# Fitting a minibinder to FliL

A phenylalanine sits beside a proline on a loop of FliL, a flagellar protein from Rhodospirillales, offering a binder an aromatic ring to lean on. The site continues across neighbouring strands to a helix, and our starting design is an 83-residue minibinder.

Target: MLAGALAALPLLLAGGAARAGGPYRPPQNHFRLQPFAIPVPARGPFGLATVELDIVLKADIWRDYTRSQQPRLQGLLLAENWNLAVGNDGKVGAETALLLKQRATEIARDVLGDIVTEVLIVSLVVT

Starting binder: MSNPLKVDNKKVTLEDGSIVYAFAQMVNGTLYAKFFDENRNYLGIVTIYDGDVIFKSKKLDEDQKRQLLEVAEEKYEEFLAEQ

Here is the predicted structure of the unmutated complex.
Amino acid sequence: MLAGALAALPLLLAGGAARAGGPYRPPQNHFRLQPFAIPVPARGPFGLATVELDIVLKADIWRDYTRSQQPRLQGLLLAENWNLAVGNDGKVGAETALLLKQRATEIARDVLGDIVTEVLIVSLVVT
Amino acid sequence: MSNPLKVDNKKVTLEDGSIVYAFAQMVNGTLYAKFFDENRNYLGIVTIYDGDVIFKSKKLDEDQKRQLLEVAEEKYEEFLAEQ
Repeated sequence: MLAGALAALPLLLAGGAARAGGPYRPPQNHFRLQPFAIPVPARGPFGLATVELDIVLKADIWRDYTRSQQPRLQGLLLAENWNLAVGNDGKVGAETALLLKQRATEIARDVLGDIVTEVLIVSLVVT
Repeated sequence: MSNPLKVDNKKVTLEDGSIVYAFAQMVNGTLYAKFFDENRNYLGIVTIYDGDVIFKSKKLDEDQKRQLLEVAEEKYEEFLAEQ
């Protein structure tokens, strides 16, 4: 219960989540892409996975350049023919997630060059 | 919290009787509509941004592309109206 409600719990007390510590702020060399959906045929004709990715850059000075290229990068990611395998539990397993990460990193490097250290999967939810 | 992801899926029956599944989403003001056949093989994608339209396709003839582009344009307008 506490975790569910206060998770942020702020603990109140202790966790005046609101004040001390504040919300997590991603590192300045990360660039968060807009969430997008990938079709998941194994879940039926309308199955999908919602994906949220971070581009990890070699330095924060590359954020503006990355933002300028985001339409192209996002478009290539959405155009990619992803073949996400979903386990019997309805979730993406670690091996499939690694392949997604590797391919997304390749695409990001194709657009941005060697300023990309890697792509991180922030969220991957199958529905 | 990120902007809500706007997604819509549609089954399209083309004039020649073939069935195409359209998977449309709007990201950063750009529409992406992917198309799949009945066996879920990828057929192509339409991208629409600020009136600029790009259709990259496989195994679609011009008449099929015309019909699917109309689907994508209609969805684009629907998503814009929801903003």

Nothing here is measured in a lab: the structures and the effect of every swap are computed predictions. Swaps are always in the binder, and each mutant is made from and compared with the incumbent, the best design so far.

## Mutant 1

Problem: Binder Q25, on strand 2, hydrogen-bonds to the backbone of target A37 and touches target L78. Loop residue N3 has no steady contact. Is N3T/Q25V likely to make the binder stickier?

Solution: No, likely far less sticky, and no reliable complex emerges. Valine cannot make glutamine's side-chain hydrogen bond, a plausible cause, though the swaps are not separated.

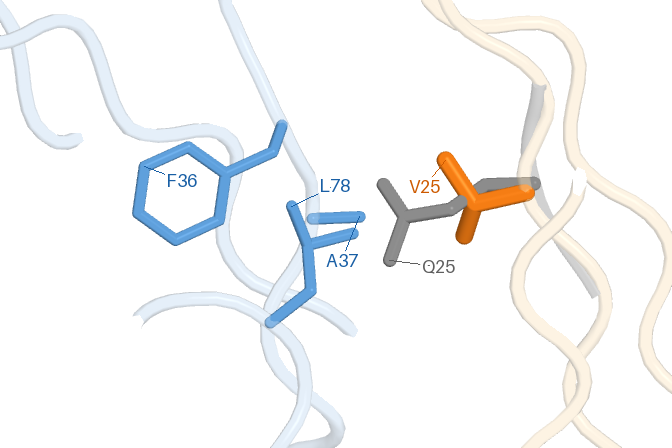
Q25V overlaid on the incumbent's pose, with the old side chain gray, the new one orange, and target F36, A37 and L78 blue. The close-ups each come from a single predicted structure, whose polar contacts are dashed; the text goes by what most predictions agree on, which may be fewer bonds.

## Mutant 2

Problem: The binder's F36, on strand 3, rests against target P39. Would the binder bind better or worse after F36V?

Solution: Better, by prediction, so F36V enters the incumbent. Valine makes no steady contact, and binder R40 loses a hydrogen bond. However, binder Y32 gains one to the backbone of target P71 and touches Q74, while binder I45 reaches target L78. Removing the ring may let the binder settle against the helix.

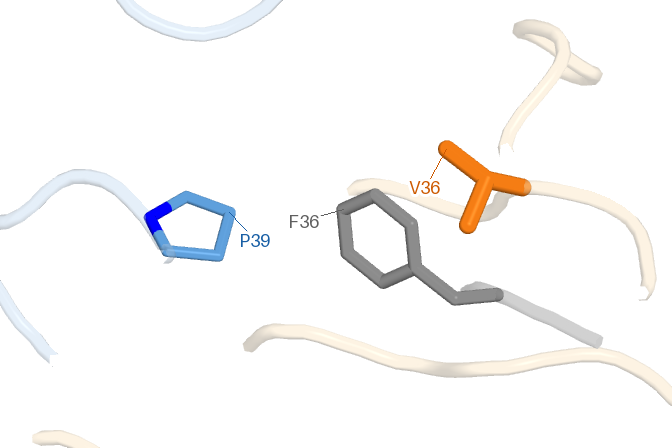
F36V beside target P39.

## Mutant 3

Problem: In the binder's loops, L5 touches target P35, F36 and A37, and R40 touches target P41. What is the expected affinity change for L5F/R40Q?

Solution: A decrease. Both new residues keep the old partners, so the contacts neither explain the loss nor assign it to one swap.

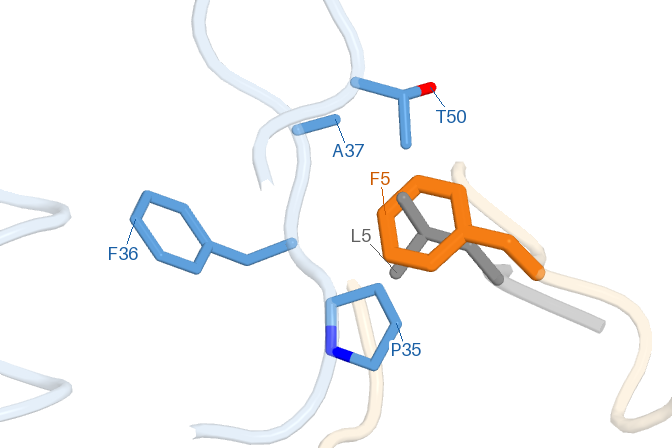
L5F with target P35, F36, A37 and T50.

## Mutant 4

Problem: Binder Q25 bonds to target A37. Binder Y32, on strand 3, bonds to target P71 and lies along Q74, G75 and L78. Does Q25E/Y32W affect binding?

Solution: It seems to: predicted binding weakens sharply, leaving the binder's placement uncertain. Glutamate cannot donate a hydrogen bond as glutamine does, and tryptophan is bulkier than tyrosine and lacks its hydroxyl. Either could be responsible.

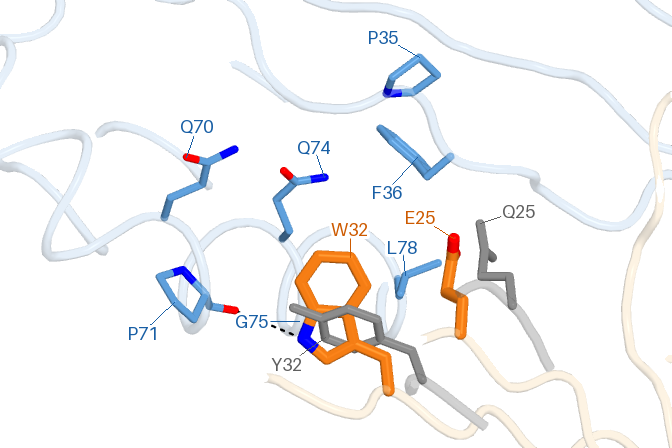
Q25E/Y32W near target F36, P71, Q74, G75 and L78.

## Mutant 5

Problem: Binder L5 lies against target P35, F36 and A37. Does L5F alone weaken the interaction?

Solution: Yes, the modelled interaction weakens greatly. Phenylalanine keeps those neighbours and binder V27 gains target Q34, so the contacts give no clear reason, though the ring may fit awkwardly. The milder loss in mutant 3 suggests that R40Q partly compensates there.

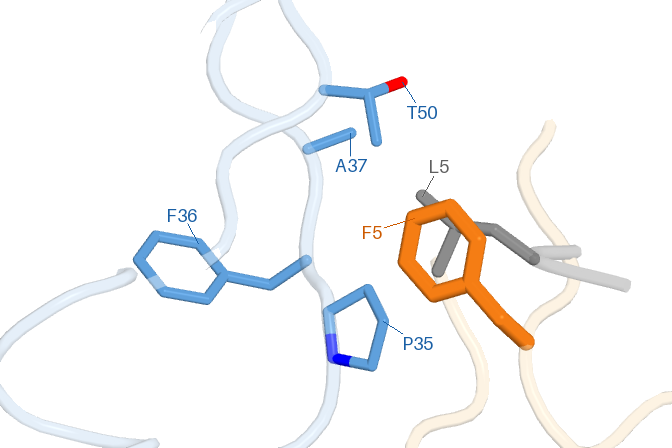
L5F against target P35, F36, A37 and T50.

## Mutant 6

Problem: Binder Y32 covers target Q74, G75 and L78 and bonds to the P71 backbone. Is Y32Q likely to make the binder stickier?

Solution: No, likely much less sticky. Glutamine reaches only target L78, bonding to its backbone. Binder V27 gains contacts, but binder K34 and I45 each lose one on the helix. Glycine leaves a flat patch on a helix, which probably suits a ring better than a flexible amide.

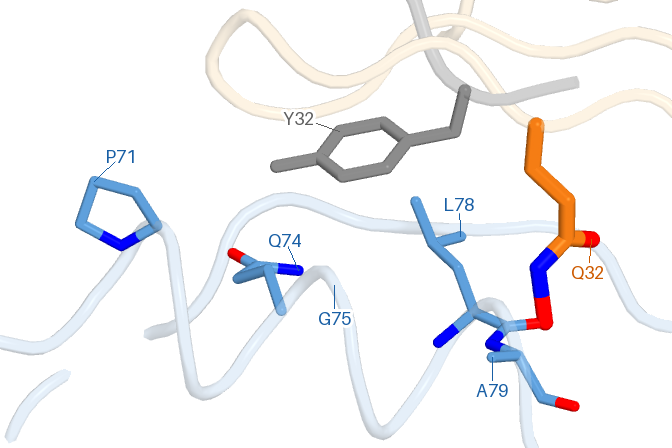
Y32Q along target P71, Q74, G75, L78 and A79.

## Mutant 7

Problem: Binder L5 meets the nonpolar target stretch P35, F36 and A37. Would the binder bind better or worse after L5I?

Solution: Neither, predicted binding is similar, and the incumbent stays. Isoleucine keeps these partners and adds target T50. An aliphatic side chain of the same size apparently fits where phenylalanine struggles.

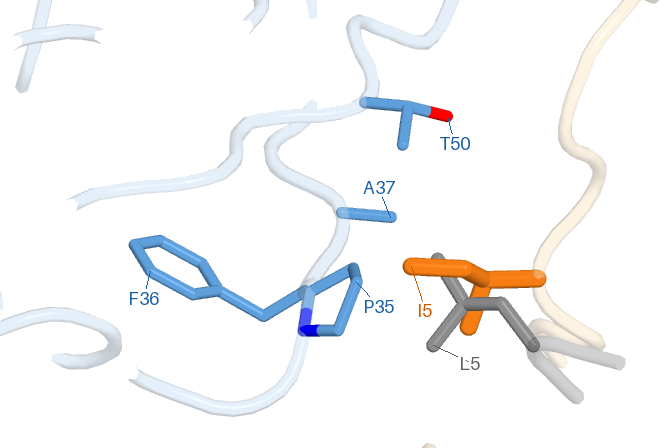
L5I with target P35, F36, A37 and T50.

## Mutant 8

Problem: Binder loop residue V7 touches target A37. Binder K34, on strand 3, bonds to the backbones of target L78 and E80 and touches A79. What is the expected affinity change for V7S/K34E?

Solution: A large decrease, with no dependable binding geometry. Backbone carbonyls at the end of a helix welcome lysine's positive charge and would likely repel glutamate. Serine's smaller nonpolar surface may also contribute.

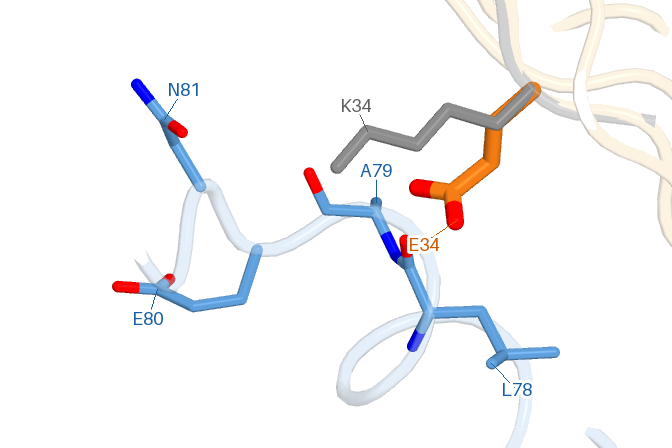
K34E overlaid on the incumbent's pose near target L78, A79, E80 and N81.

## Mutant 9

Problem: Binder V27, on strand 2, touches target Q74. Tell me whether V27Y affects binding.

Solution: It seems to: computed binding is far weaker, and the binder cannot be placed with confidence. Tyrosine may be too large for the space between the target's strand and helix.

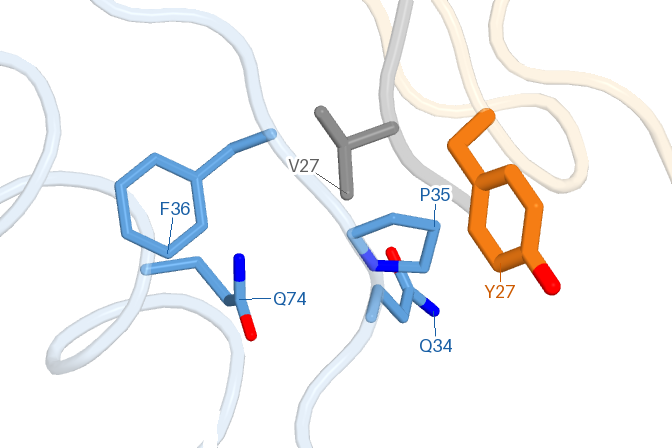
V27Y among target Q34, P35, F36 and Q74.

## Mutant 10

Problem: On strand 2, binder F23 contacts target A37, I38, P39 and L48, while binder Q25 bonds to target A37. Does F23M/Q25K weaken the interaction?

Solution: Yes, a severe weakening is predicted, without a trustworthy complex. Methionine gives up a flat ring on a hydrophobic patch, and lysine puts a charge near target L78. Both could hurt.

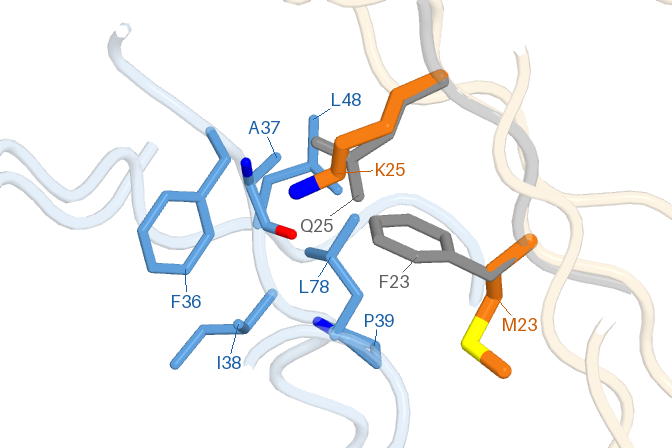
F23M/Q25K overlaid on the incumbent's pose near target A37, I38, P39, L48 and L78.

## Mutant 11

Problem: Binder L5 touches target P35, F36 and A37, and binder R40 leans on target P41. Is L5I/R40H likely to make the binder stickier?

Solution: Yes, likely far stickier, and both swaps join F36V in the incumbent. Isoleucine trades target A37 for T50. Histidine keeps target P41 and adds P45, touching it and bonding to its backbone. Since L5I alone changes little, the gain probably comes from histidine's compact ring fitting this proline-rich loop, perhaps with isoleucine's help.

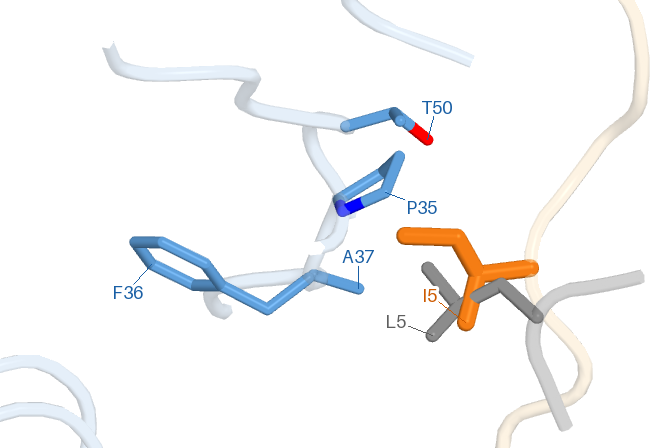
L5I beside target P35, F36, A37 and T50.

## Mutant 12

Problem: Binder N9, on strand 1, touches the target's loop phenylalanine, F46, and binder V27 touches target Q74. Would the binder bind better or worse after N9V/V27Y?

Solution: Far worse, according to the prediction. Valine adds target L48, and tyrosine hydrogen-bonds to target Q34, Q70 and Q74. Yet binder Y32 loses target P71 and Q74, and binder F23 loses target F46. The new contacts may displace more valuable ones.

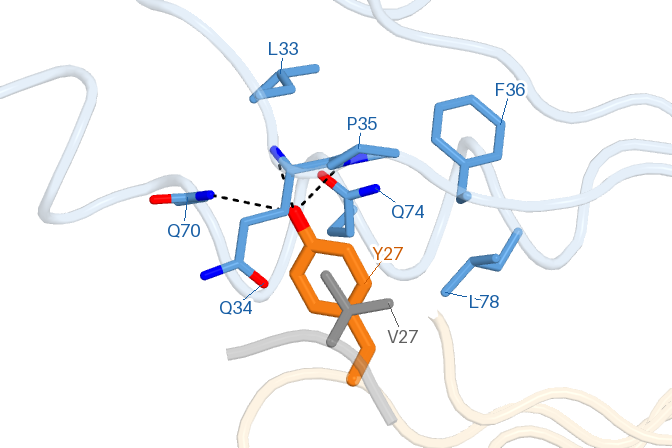
V27Y near target Q34, Q70, Q74 and L78.

## Mutant 13

Problem: In the present incumbent, binder V27 still touches target Q74. What is the expected affinity change for V27Y alone?

Solution: A large decrease. Tyrosine now lies on target Q34, P35 and F36 and bonds to the P35 and A37 backbones, while binder Q25 loses target L78. All three V27Y mutants are consistent with crowding that extra hydrogen bonds cannot repay.

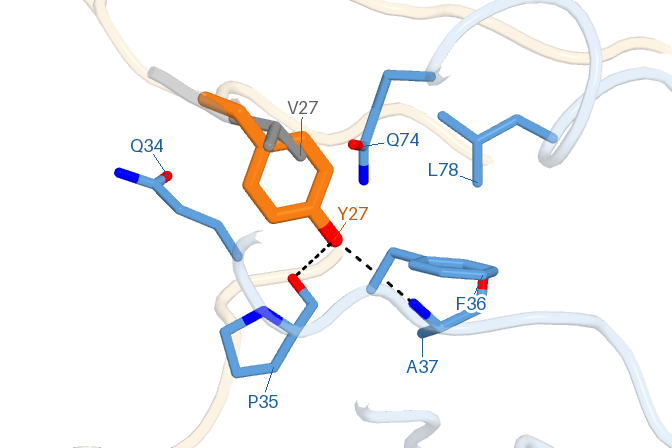
V27Y with target Q34, P35, F36, A37, Q74 and L78.

## Mutant 14

Problem: Binder I5 touches target P35, F36 and T50, and binder F23 touches target P39, F46 and L48. Tell me whether I5T/F23S affects binding.

Solution: It seems to: modelled binding drops steeply, and no convincing arrangement remains. Smaller, polar side chains probably leave both hydrophobic patches poorly covered, though each swap's share is unknown.

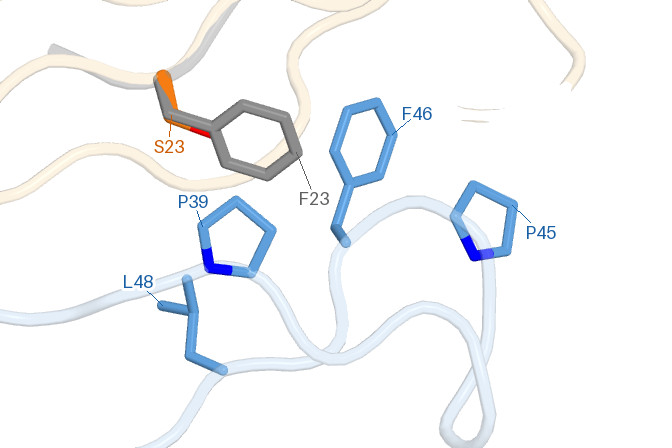
F23S overlaid on the incumbent's pose near target P39, P45, F46 and L48.

## Mutant 15

Problem: Binder N9 touches target F46, and binder Q25 bonds to target A37 and touches L78. Does N9F/Q25R weaken the interaction?

Solution: Yes, the predicted interaction is much weaker and its geometry unresolved. Every mutant replacing Q25 fares this way, which casts suspicion on arginine, but each carries a second swap.

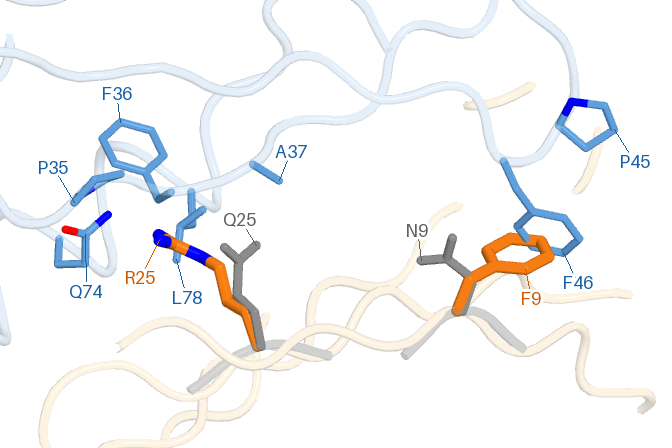
N9F/Q25R overlaid on the incumbent's pose near target A37, P45, F46 and L78.

## Mutant 16

Problem: Binder N9 sets a polar amide against target F46. Is N9V likely to make the binder stickier?

Solution: No, likely unchanged, so the incumbent stays. Valine adds target L48, but binder F23 loses target F46 and binder H40 loses its bond to target P45. Gains and losses may cancel.

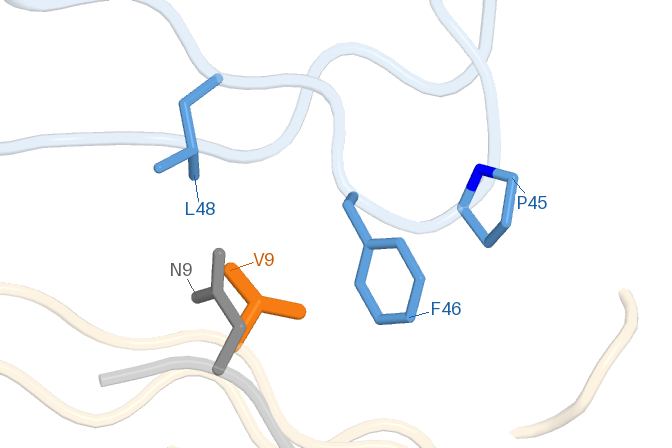
N9V beside target P45, F46 and L48.

## Mutant 17

Problem: Binder K34 bonds to the backbones of target L78 and E80. Binder H40 touches target P41 and bonds to P45. Would the binder bind better or worse after K34F/H40W?

Solution: Much worse, as computed, with no reliable placement. Phenylalanine cannot replace lysine's hydrogen bonds, and tryptophan may crowd the target loop. Either could explain the loss.

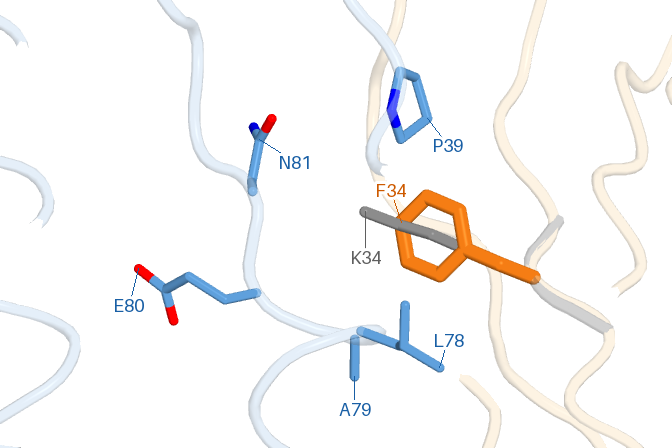
K34F overlaid on the incumbent's pose near target P39, L78, A79, E80 and N81.

## Mutant 18

Problem: Binder N3 sits in a loop without lasting target contact. What is the expected affinity change for N3S?

Solution: None to speak of, and the incumbent stays. Serine also finds no steady partner, presumably because this position lies outside the interface.

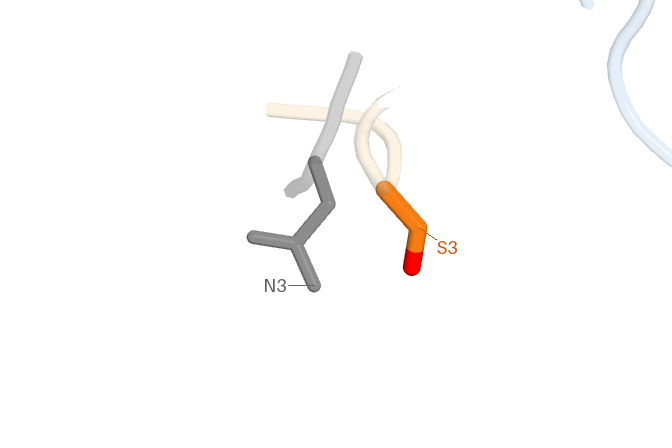
N3S, with no target residue near enough to draw.

## What FliL wants from a binder

The best design is mutant 11, carrying L5I/F36V/R40H. It has a confidently modelled interface and is predicted to bind far better than the start.

Final binder: MSNPIKVDNKKVTLEDGSIVYAFAQMVNGTLYAKFVDENHNYLGIVTIYDGDVIFKSKKLDEDQKRQLLEVAEEKYEEFLAEQ

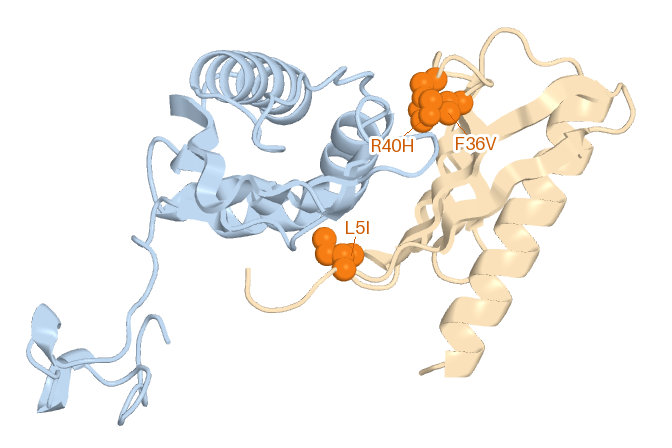
The final complex, with the target pale blue, the binder pale orange and the L5I/F36V/R40H side chains as orange spheres.

The predictions favor a binder that hydrogen-bonds to the target's backbone: Q25 to target A37, Y32 to target P71, K34 to target L78 and E80, and H40 to target P45. Of these binder positions, only 32 is tested alone. They also favor nonpolar cover, with binder F23 on target P39, F46 and L48, and isoleucine or leucine at binder position 5. Valine does better than the aromatic alternatives at binder positions 27 and 36, while position 9 tolerates valine and position 3 serine.

The predictions discourage phenylalanine at binder position 5, tyrosine at 27 and glutamine at 32. Less directly, through paired swaps, they argue against replacing binder F23, Q25 or K34.